The starting design was a 78-residue minibinder that sat against the β-sheet of a PaaI family thioesterase from Chloroflexota. All structures and binding changes described here came from a computational model, not from measurement.

Target sequence: MTRMMDYLTGIVRGDIPPPPIEQTLGFRMVAVERGRAVMELTLDDRHANPFGTGHGGLIADLADAAMGAACHSTLADDQKCSTLELKISFLRPALSGVLRAEGKVLKDGRTVSFLECDVTDAGGDLIARATATLLKSRAR

Starting design: SNYTVVFYYMFGLGPVEGFGDITKEDLKKYSDEEIDEILEKMLEKFIKNLKKKAKKLGKKVVVEKDDEDIYRDIIVKN

Backbone model:
Amino acid sequence: MTRMMDYLTGIVRGDIPPPPIEQTLGFRMVAVERGRAVMELTLDDRHANPFGTGHGGLIADLADAAMGAACHSTLADDQKCSTLELKISFLRPALSGVLRAEGKVLKDGRTVSFLECDVTDAGGDLIARATATLLKSRAR
Amino acid sequence: SNYTVVFYYMFGLGPVEGFGDITKEDLKKYSDEEIDEILEKMLEKFIKNLKKKAKKLGKKVVVEKDDEDIYRDIIVKN
């Protein structure tokens, strides 16, 4: 078990506090394993755009957090990863309830990893679909 | 309505000509080694495009690697 996987597992179990930004945004990591992570967000009035639906930028950040955790779960102790590109398509408005972002490593590459994330609502409907390309580099 | 947004996090330069996609069909079609080679070539192209964009904005890109030729960082400087 790598140090990063111990850290991520500790967050899921509630033994370690999540990063401050995730606390601020209300993101919860509910599952992590090598190459996969699930982030959840319960929508409330603070998350709505002017039309009463979930804000697209927030949904993109949820997907990025899920994919980032999934990538970090594959790293050796001397590695880090950084997002080079994230693409997200918004397919349905997010109205209420829990959004679930499932990040998965599609290719754990030597220098570059490629990831996907589906964001679904409580009914299982696909809200958004994302892909990301991450640079794997030497940790300092 | 459906729409697609592309984000580039590390560099603060706005849009850069994109990193291509690898599809699930590509993963089935090509070996792991072939996919690694494709992704590394795409990275080289992305860095070239990043340098071009940075130059237009009066900035430079520094690519740092260790003594094993492993990336440490890609940095945009004023």

The binder's first strand paired with the target strand running from Leu86 to Phe90, and the loop that followed lay around target Leu84. Its second helix crossed target Val112 and presented acidic side chains to Lys107 and Arg110, while a stretch near its C-terminus met target Leu135 and Arg138. Each variant was made from the best design so far, the parent, and compared with it.

The first variant changed isoleucine 74 to methionine, at a position in the binder's third strand that rested on target Leu135. The model expected binding to hold. Methionine only grazed Leu135, but a flexible, nonpolar chain was apparently an adequate substitute. The parent was retained.

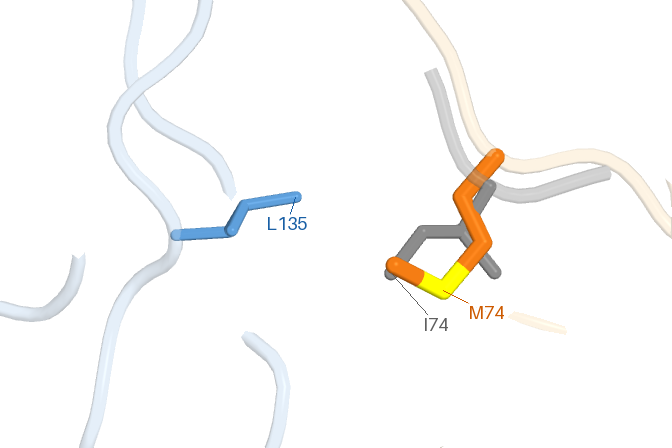
Isoleucine 74 to methionine beside target Leu135, with the old side chain in gray, the new one in orange and target residues in blue. Only one of the repeated predictions is pictured each time, with dashes for its possible hydrogen bonds; only those that persist from model to model count as bonds in the text.

Phenylalanine 7 to threonine altered a first-strand residue that lay against target Ala60 and Leu86 and shared a backbone hydrogen bond with the latter. Applied to the parent, the change was predicted to be binding-neutral, and it was not kept. Threonine merely brushed target Glu85 and Leu86, and the contacts did not explain why losing so much cost so little.

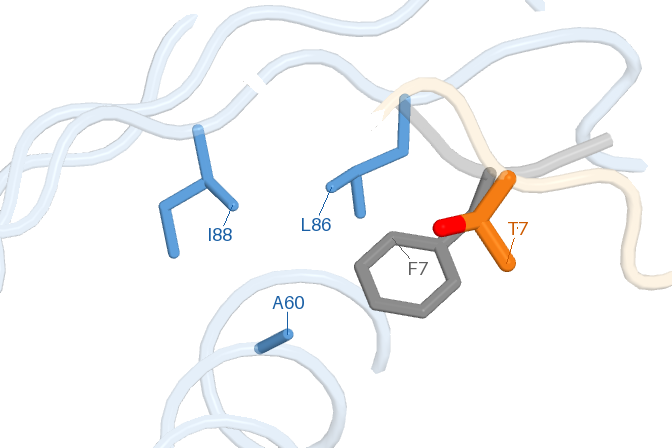
Phenylalanine 7 to threonine, with target Ala60, Leu86 and Ile88.

One variant combined tyrosine 3 to lysine with leucine 43 to valine. The tyrosine had lain on target Phe90 and bonded to its backbone, while the leucine, in the second helix, touched target Val112 and Leu135. In the model, the pair appeared to leave the binder worse at binding, and it was dropped. Lysine kept only the backbone bond, and valine reached only Val112. Thinner nonpolar packing at either site could have been responsible.

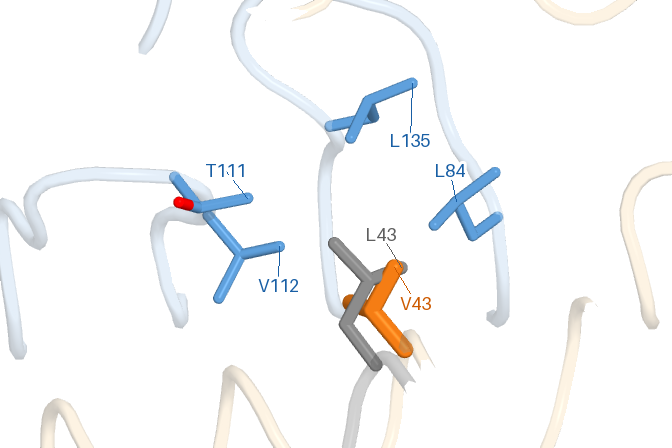
Leucine 43 to valine, with target Leu84, Thr111, Val112 and Leu135.

Just beyond the first strand, tyrosine 9 to proline replaced a loop residue that leaned on target Thr83. For this change the model expected binding to rise, and the variant became the parent. Proline still met Thr83, and the neighboring binder Met10 now settled on target Leu84, although binder Phe46 left it. Proline restricts the backbone, so it may have held the loop in a shape suited to this surface.

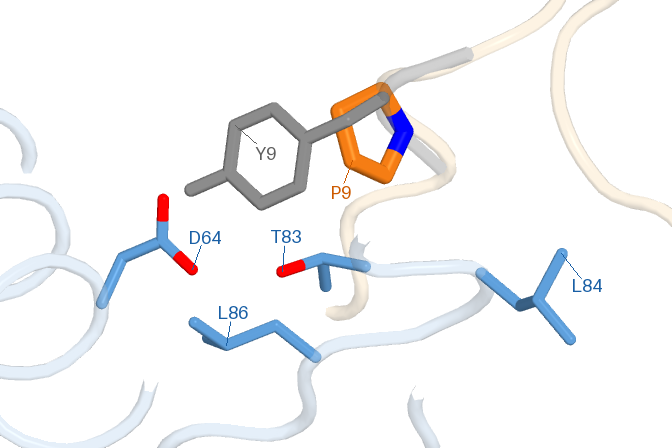
Tyrosine 9 to proline, with target Asp64, Thr83, Leu84 and Leu86.

Lysine 24 to arginine fell in the first helix, where the lysine lay along target Leu106 and Glu116 and formed a salt bridge with the glutamate. The change disfavored predicted binding and was discarded. Arginine kept the bridge but lost the packing and came close to target Arg129. Repulsion between the two positive groups plausibly added to the cost.

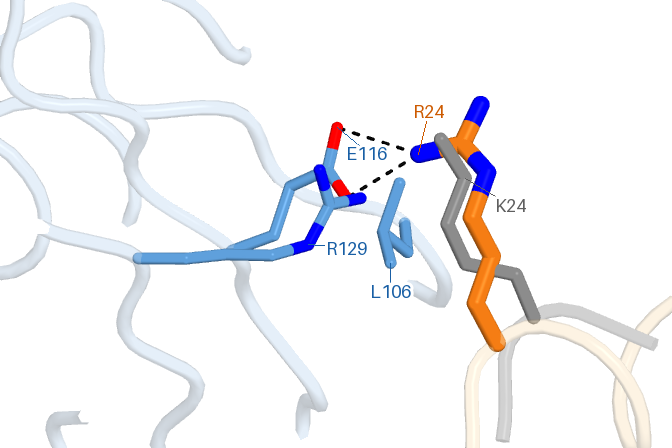
Lysine 24 to arginine, with target Leu106, Glu116 and Arg129.

Isoleucine 22 to valine was paired with leucine 39 to alanine. The loop isoleucine had touched target Phe114, and the helical leucine target Val112. The modelled binder came out worse at binding, so the parent stood. Both smaller residues kept their partners, and the alanine also met Phe114, but binder Leu43 slipped off target Leu135. Less side-chain volume may have filled this nonpolar patch less well, though the two changes could not be separated here.

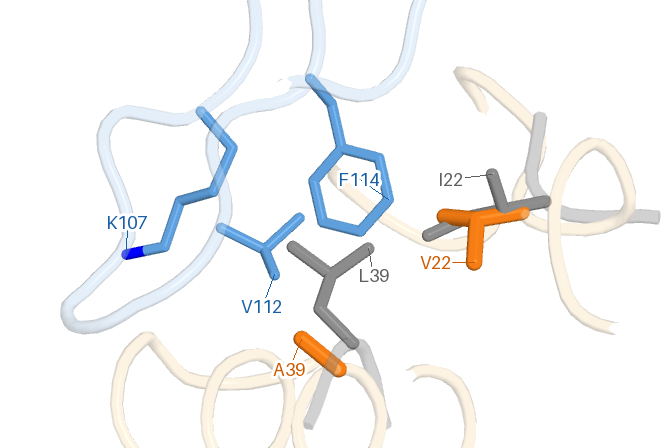
Leucine 39 to alanine and isoleucine 22 to valine, with target Lys107, Val112 and Phe114.

Another variant joined isoleucine 35 to glutamate with isoleucine 70 to tyrosine. The former isoleucine, in the second helix, had rested on target Lys107, and the latter, in a loop, on target Arg138. The model expected binding to fall, and neither change was kept. Glutamate added a salt bridge to Lys107, while tyrosine spread along target Lys136 to Arg138 and hydrogen-bonded to target Gln79 and the Arg110 backbone. However, binder Glu33 and Asp36 lost their salt bridges to Arg110, so the new contacts may have displaced more useful ones.

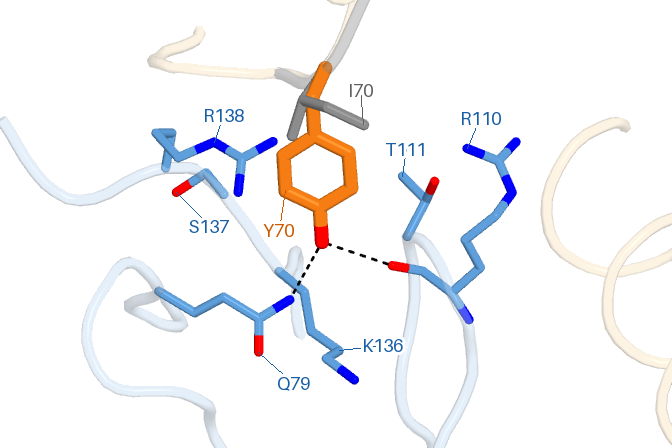
Isoleucine 70 to tyrosine, with target Gln79, Arg110, Thr111, Lys136, Ser137 and Arg138.

Valine 5 to leucine came with glutamate 68 to aspartate. The strand valine had touched target Phe90 and bonded to the backbone of target Ile88, and the loop glutamate had paired with target Arg138. Together the changes were computed to be binding-neutral, and the parent remained. All these interactions survived, probably because each residue kept its chemical character.

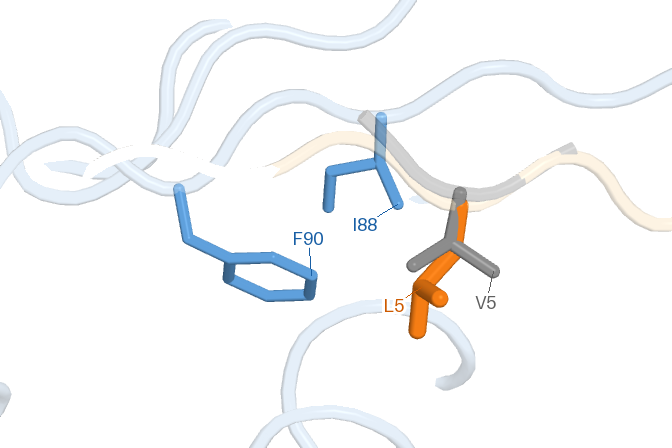
Valine 5 to leucine, with target Ile88 and Phe90.

Methionine 10 to leucine concerned the loop residue that stretched across target Ser82, Thr83 and Leu84. In the model, the binder appeared no better or worse at binding, and methionine stayed. Leucine touched only Thr83, which suggested that a nonpolar residue could serve here without the full reach of methionine.

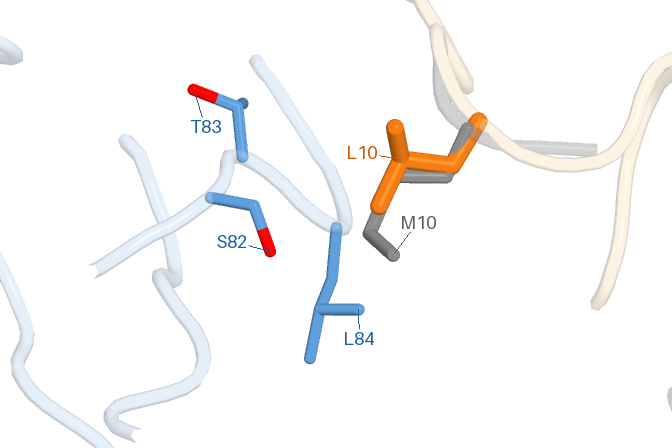
Methionine 10 to leucine, with target Ser82, Thr83 and Leu84.

In the second helix, glutamate 40 to aspartate was combined with methionine 42 to glutamine. The glutamate had formed a salt bridge with target Arg110 and both hydrogen-bonded to and rested on target Thr111; the methionine had no lasting target contact. Predicted binding rose, and both changes passed into the new parent. Aspartate kept the polar interactions without the packing, and glutamine stayed clear of the target. Binder Tyr71 gained contact with target Ser137, while binder Leu43 left target Leu135. A shorter acid may have fitted better, or glutamine may have suited the binder's own fold, but neither was tested alone.

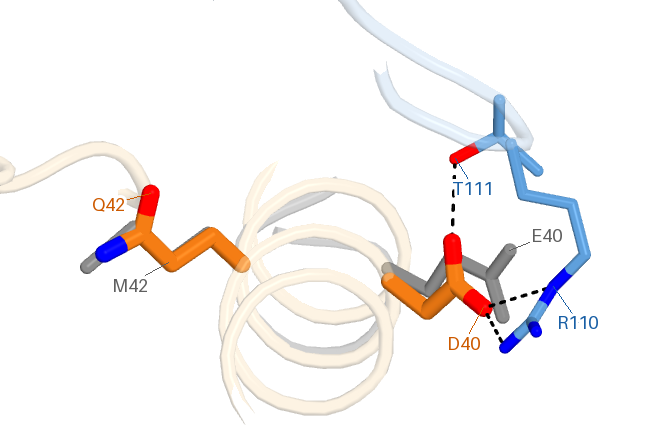
Glutamate 40 to aspartate and methionine 42 to glutamine, with target Arg110 and Thr111.

Valine 6 to alanine accompanied aspartate 32 to glutamate. The strand valine had lain against target Glu85 and Lys87, and the helical aspartate had held target Lys107 through a salt bridge and a backbone hydrogen bond. The pair strongly disfavored predicted binding and was rejected. Glutamate preserved both links, but alanine made only faint contact with target Leu86, and binder Thr4 and Tyr8 lost their hydrogen bonds to target Ser89 and Glu85. This suggested a loosened first strand, in keeping with alanine's weaker preference for β-structure, although the glutamate could not be excluded as a cause.

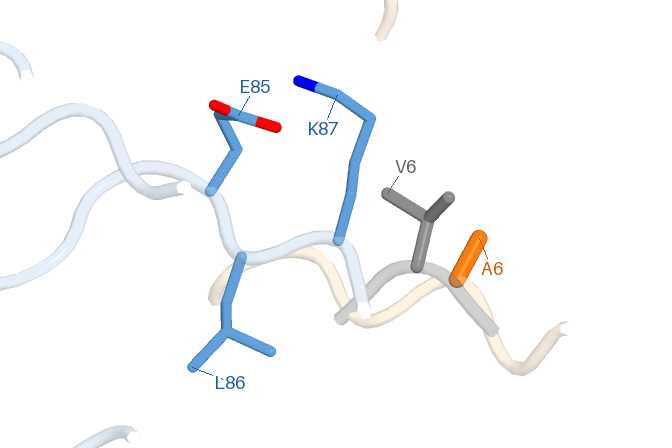
Valine 6 to alanine, with target Glu85, Leu86 and Lys87.

Methionine 10 to glutamine returned to the loop residue covering target Ser82 through Leu84. In the model, this left the binder much worse at binding, and the parent was kept. Glutamine hydrogen-bonded to the backbone of target Thr83 but gave up the packing. Since leucine had been tolerated with reduced contact, the likelier problem was polarity: an amide sheds water at a cost that the new bond may not have repaid.

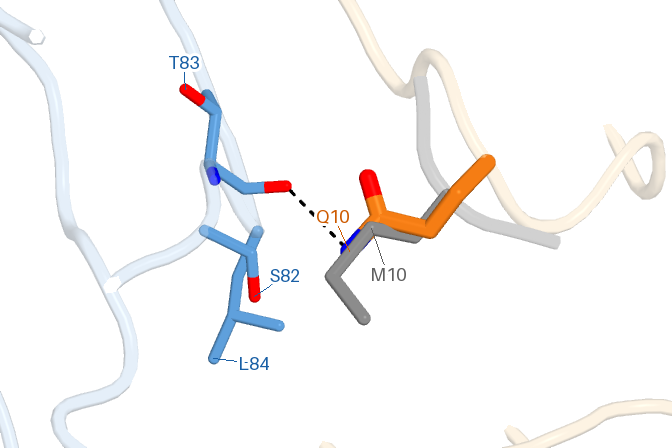
Methionine 10 to glutamine, with target Ser82, Thr83 and Leu84.

Threonine 4 to leucine was tried together with isoleucine 35 to glutamate. The strand threonine had hydrogen-bonded to target Ser89, and the isoleucine had leaned on target Lys107. The model expected binding to fall sharply, and the variant was set aside. Glutamate again bridged to Lys107. Leucine, lacking a hydroxyl, lay on target Lys87 and Ile88 instead, while binder Val6 and Tyr8 lost interactions with target Glu85 and binder Phe7 left target Ala60. A disturbed strand was a plausible cause, but Glu35 had now appeared in two unfavorable pairs and might have shared the blame.

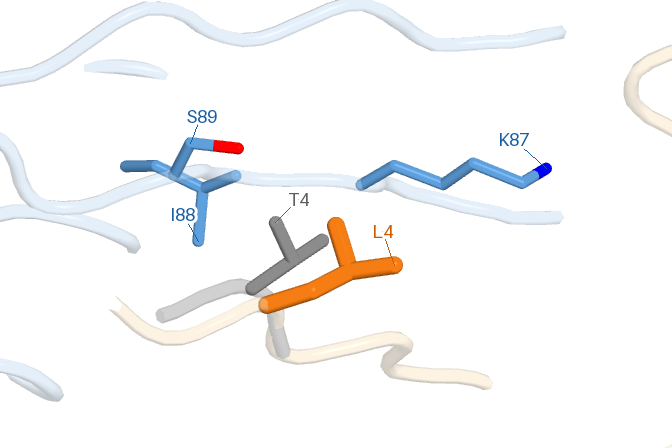
Threonine 4 to leucine, with target Lys87, Ile88 and Ser89.

Isoleucine 22 to valine was then made alone, in the loop that touched target Phe114. It disfavored predicted binding and was not adopted. Valine still met the ring, so the loss of a single carbon probably made the fit less snug. This change might therefore have accounted for the earlier decline seen with alanine at binder position 39.

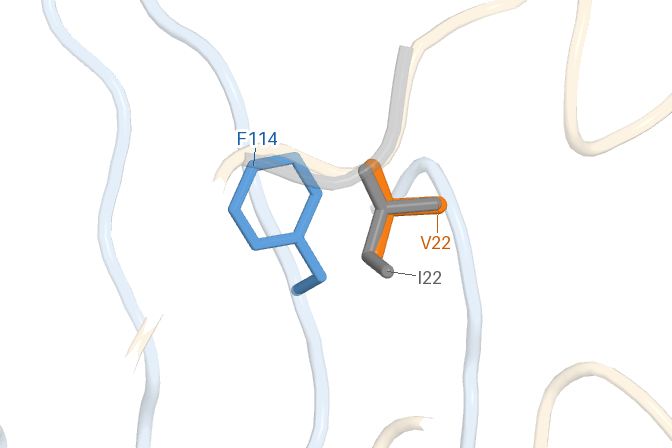
Isoleucine 22 to valine beside target Phe114.

Phenylalanine 7 to valine revisited the strand residue that touched target Ala60 and Leu86 and bonded to the Leu86 backbone. The modelled binder was worse at binding, and phenylalanine stayed. Valine just skimmed target Glu85 and Leu86. Threonine had lost the same contacts without penalty in an earlier parent, so the missing ring alone did not explain the result.

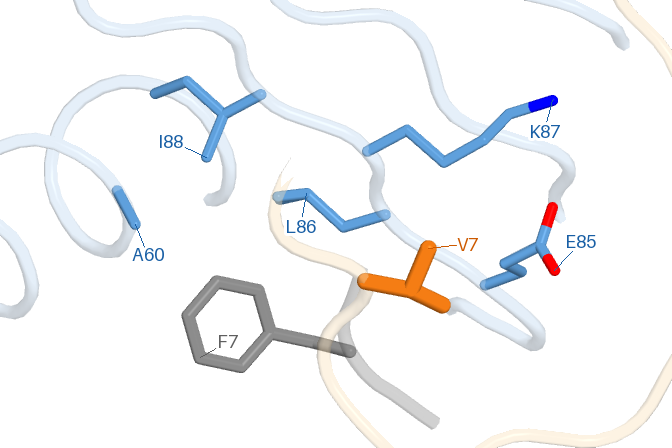
Phenylalanine 7 to valine, with target Ala60 and Glu85 through Ile88.

Tyrosine 71 to histidine altered a loop residue that nestled among target Thr111, Leu135 and Ser137 and shared a backbone hydrogen bond with target Arg138. The model expected binding to fall, and the parent stood. Histidine kept Ser137 but otherwise turned to target Gln79, forming a hydrogen bond there, and binder Glu68, Ile70 and Arg72 all lost interactions with Arg138. The larger, less polar tyrosine ring had probably anchored the whole segment.

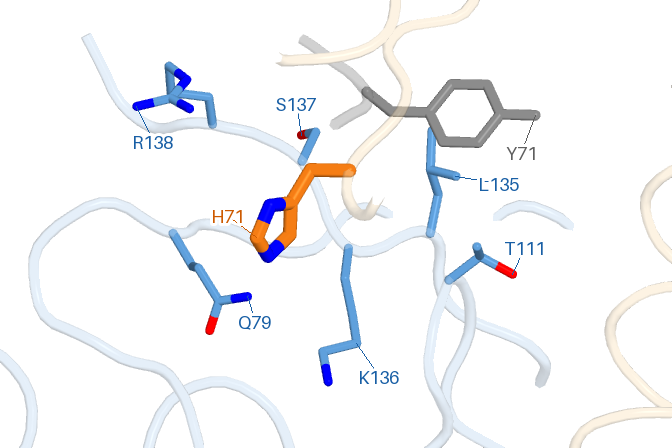
Tyrosine 71 to histidine, with target Gln79, Thr111 and Leu135 through Arg138.

Phenylalanine 11 to tyrosine added a hydroxyl to a loop residue that lay on target Leu84. This change disfavored computed binding and was not carried forward. The tyrosine scarcely reached Leu84, perhaps because its polar tip was poorly accommodated on that nonpolar surface.

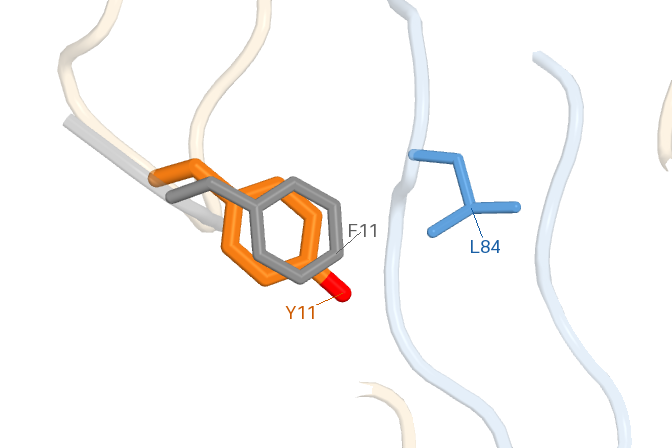
Phenylalanine 11 to tyrosine beside target Leu84.

Isoleucine 74 to tyrosine replaced the third-strand residue resting on target Leu135. In the model, it left the binder far worse at binding, and it was rejected. Tyrosine still touched Leu135, but binder Arg72 came away from target Arg138. Given that methionine had been tolerated, the bulky, rigid ring may have crowded the site, though the contacts alone did not account for so large a drop.

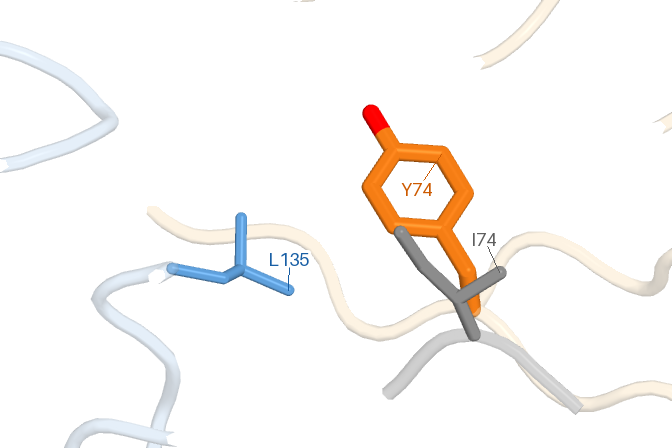
Isoleucine 74 to tyrosine beside target Leu135.

The best design overall carried tyrosine 9 to proline, glutamate 40 to aspartate and methionine 42 to glutamine. It was predicted to bind far better than the starting design, and its interface was modelled with confidence.

Final design: SNYTVVFYPMFGLGPVEGFGDITKEDLKKYSDEEIDEILDKQLEKFIKNLKKKAKKLGKKVVVEKDDEDIYRDIIVKN

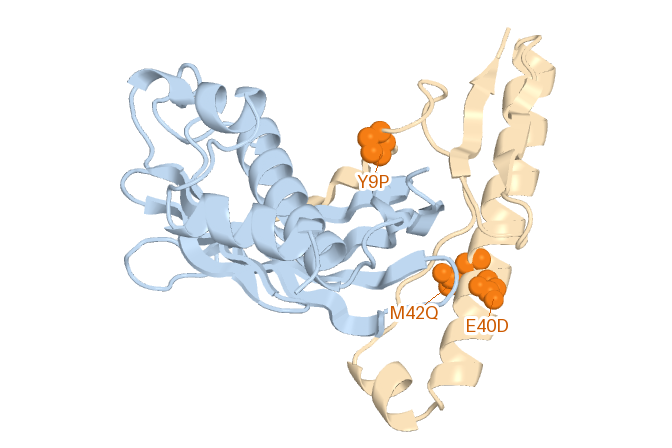
The whole final complex, with the target in pale blue, the binder in pale orange and the side chains that differ from the start as orange spheres.

Taken together, the predictions favored a binder strand paired with target Leu86 to Phe90, with Tyr3, Thr4, Val6 and Phe7 retained, although position 7 gave mixed results and the others were changed only in pairs. The following loop did best with proline at 9, methionine or leucine at 10 and phenylalanine at 11, over target Ser82 to Leu84. Target Phe114 was better served by isoleucine than valine at binder position 22, and target Glu116 by lysine than arginine at 24. In the second helix, the favored arrangement placed leucines 39 and 43 on target Val112 and acidic residues toward target Lys107 and Arg110, with Asp40 and Gln42 supported only as a pair. Around target Leu135 and Arg138, the model preferred tyrosine at binder position 71 and isoleucine or methionine at 74. It argued against polar groups at binder positions 10 and 11, a bulky ring at 74, a positive charge near target Arg129, and new hydrogen bonds or salt bridges gained at the expense of established contacts.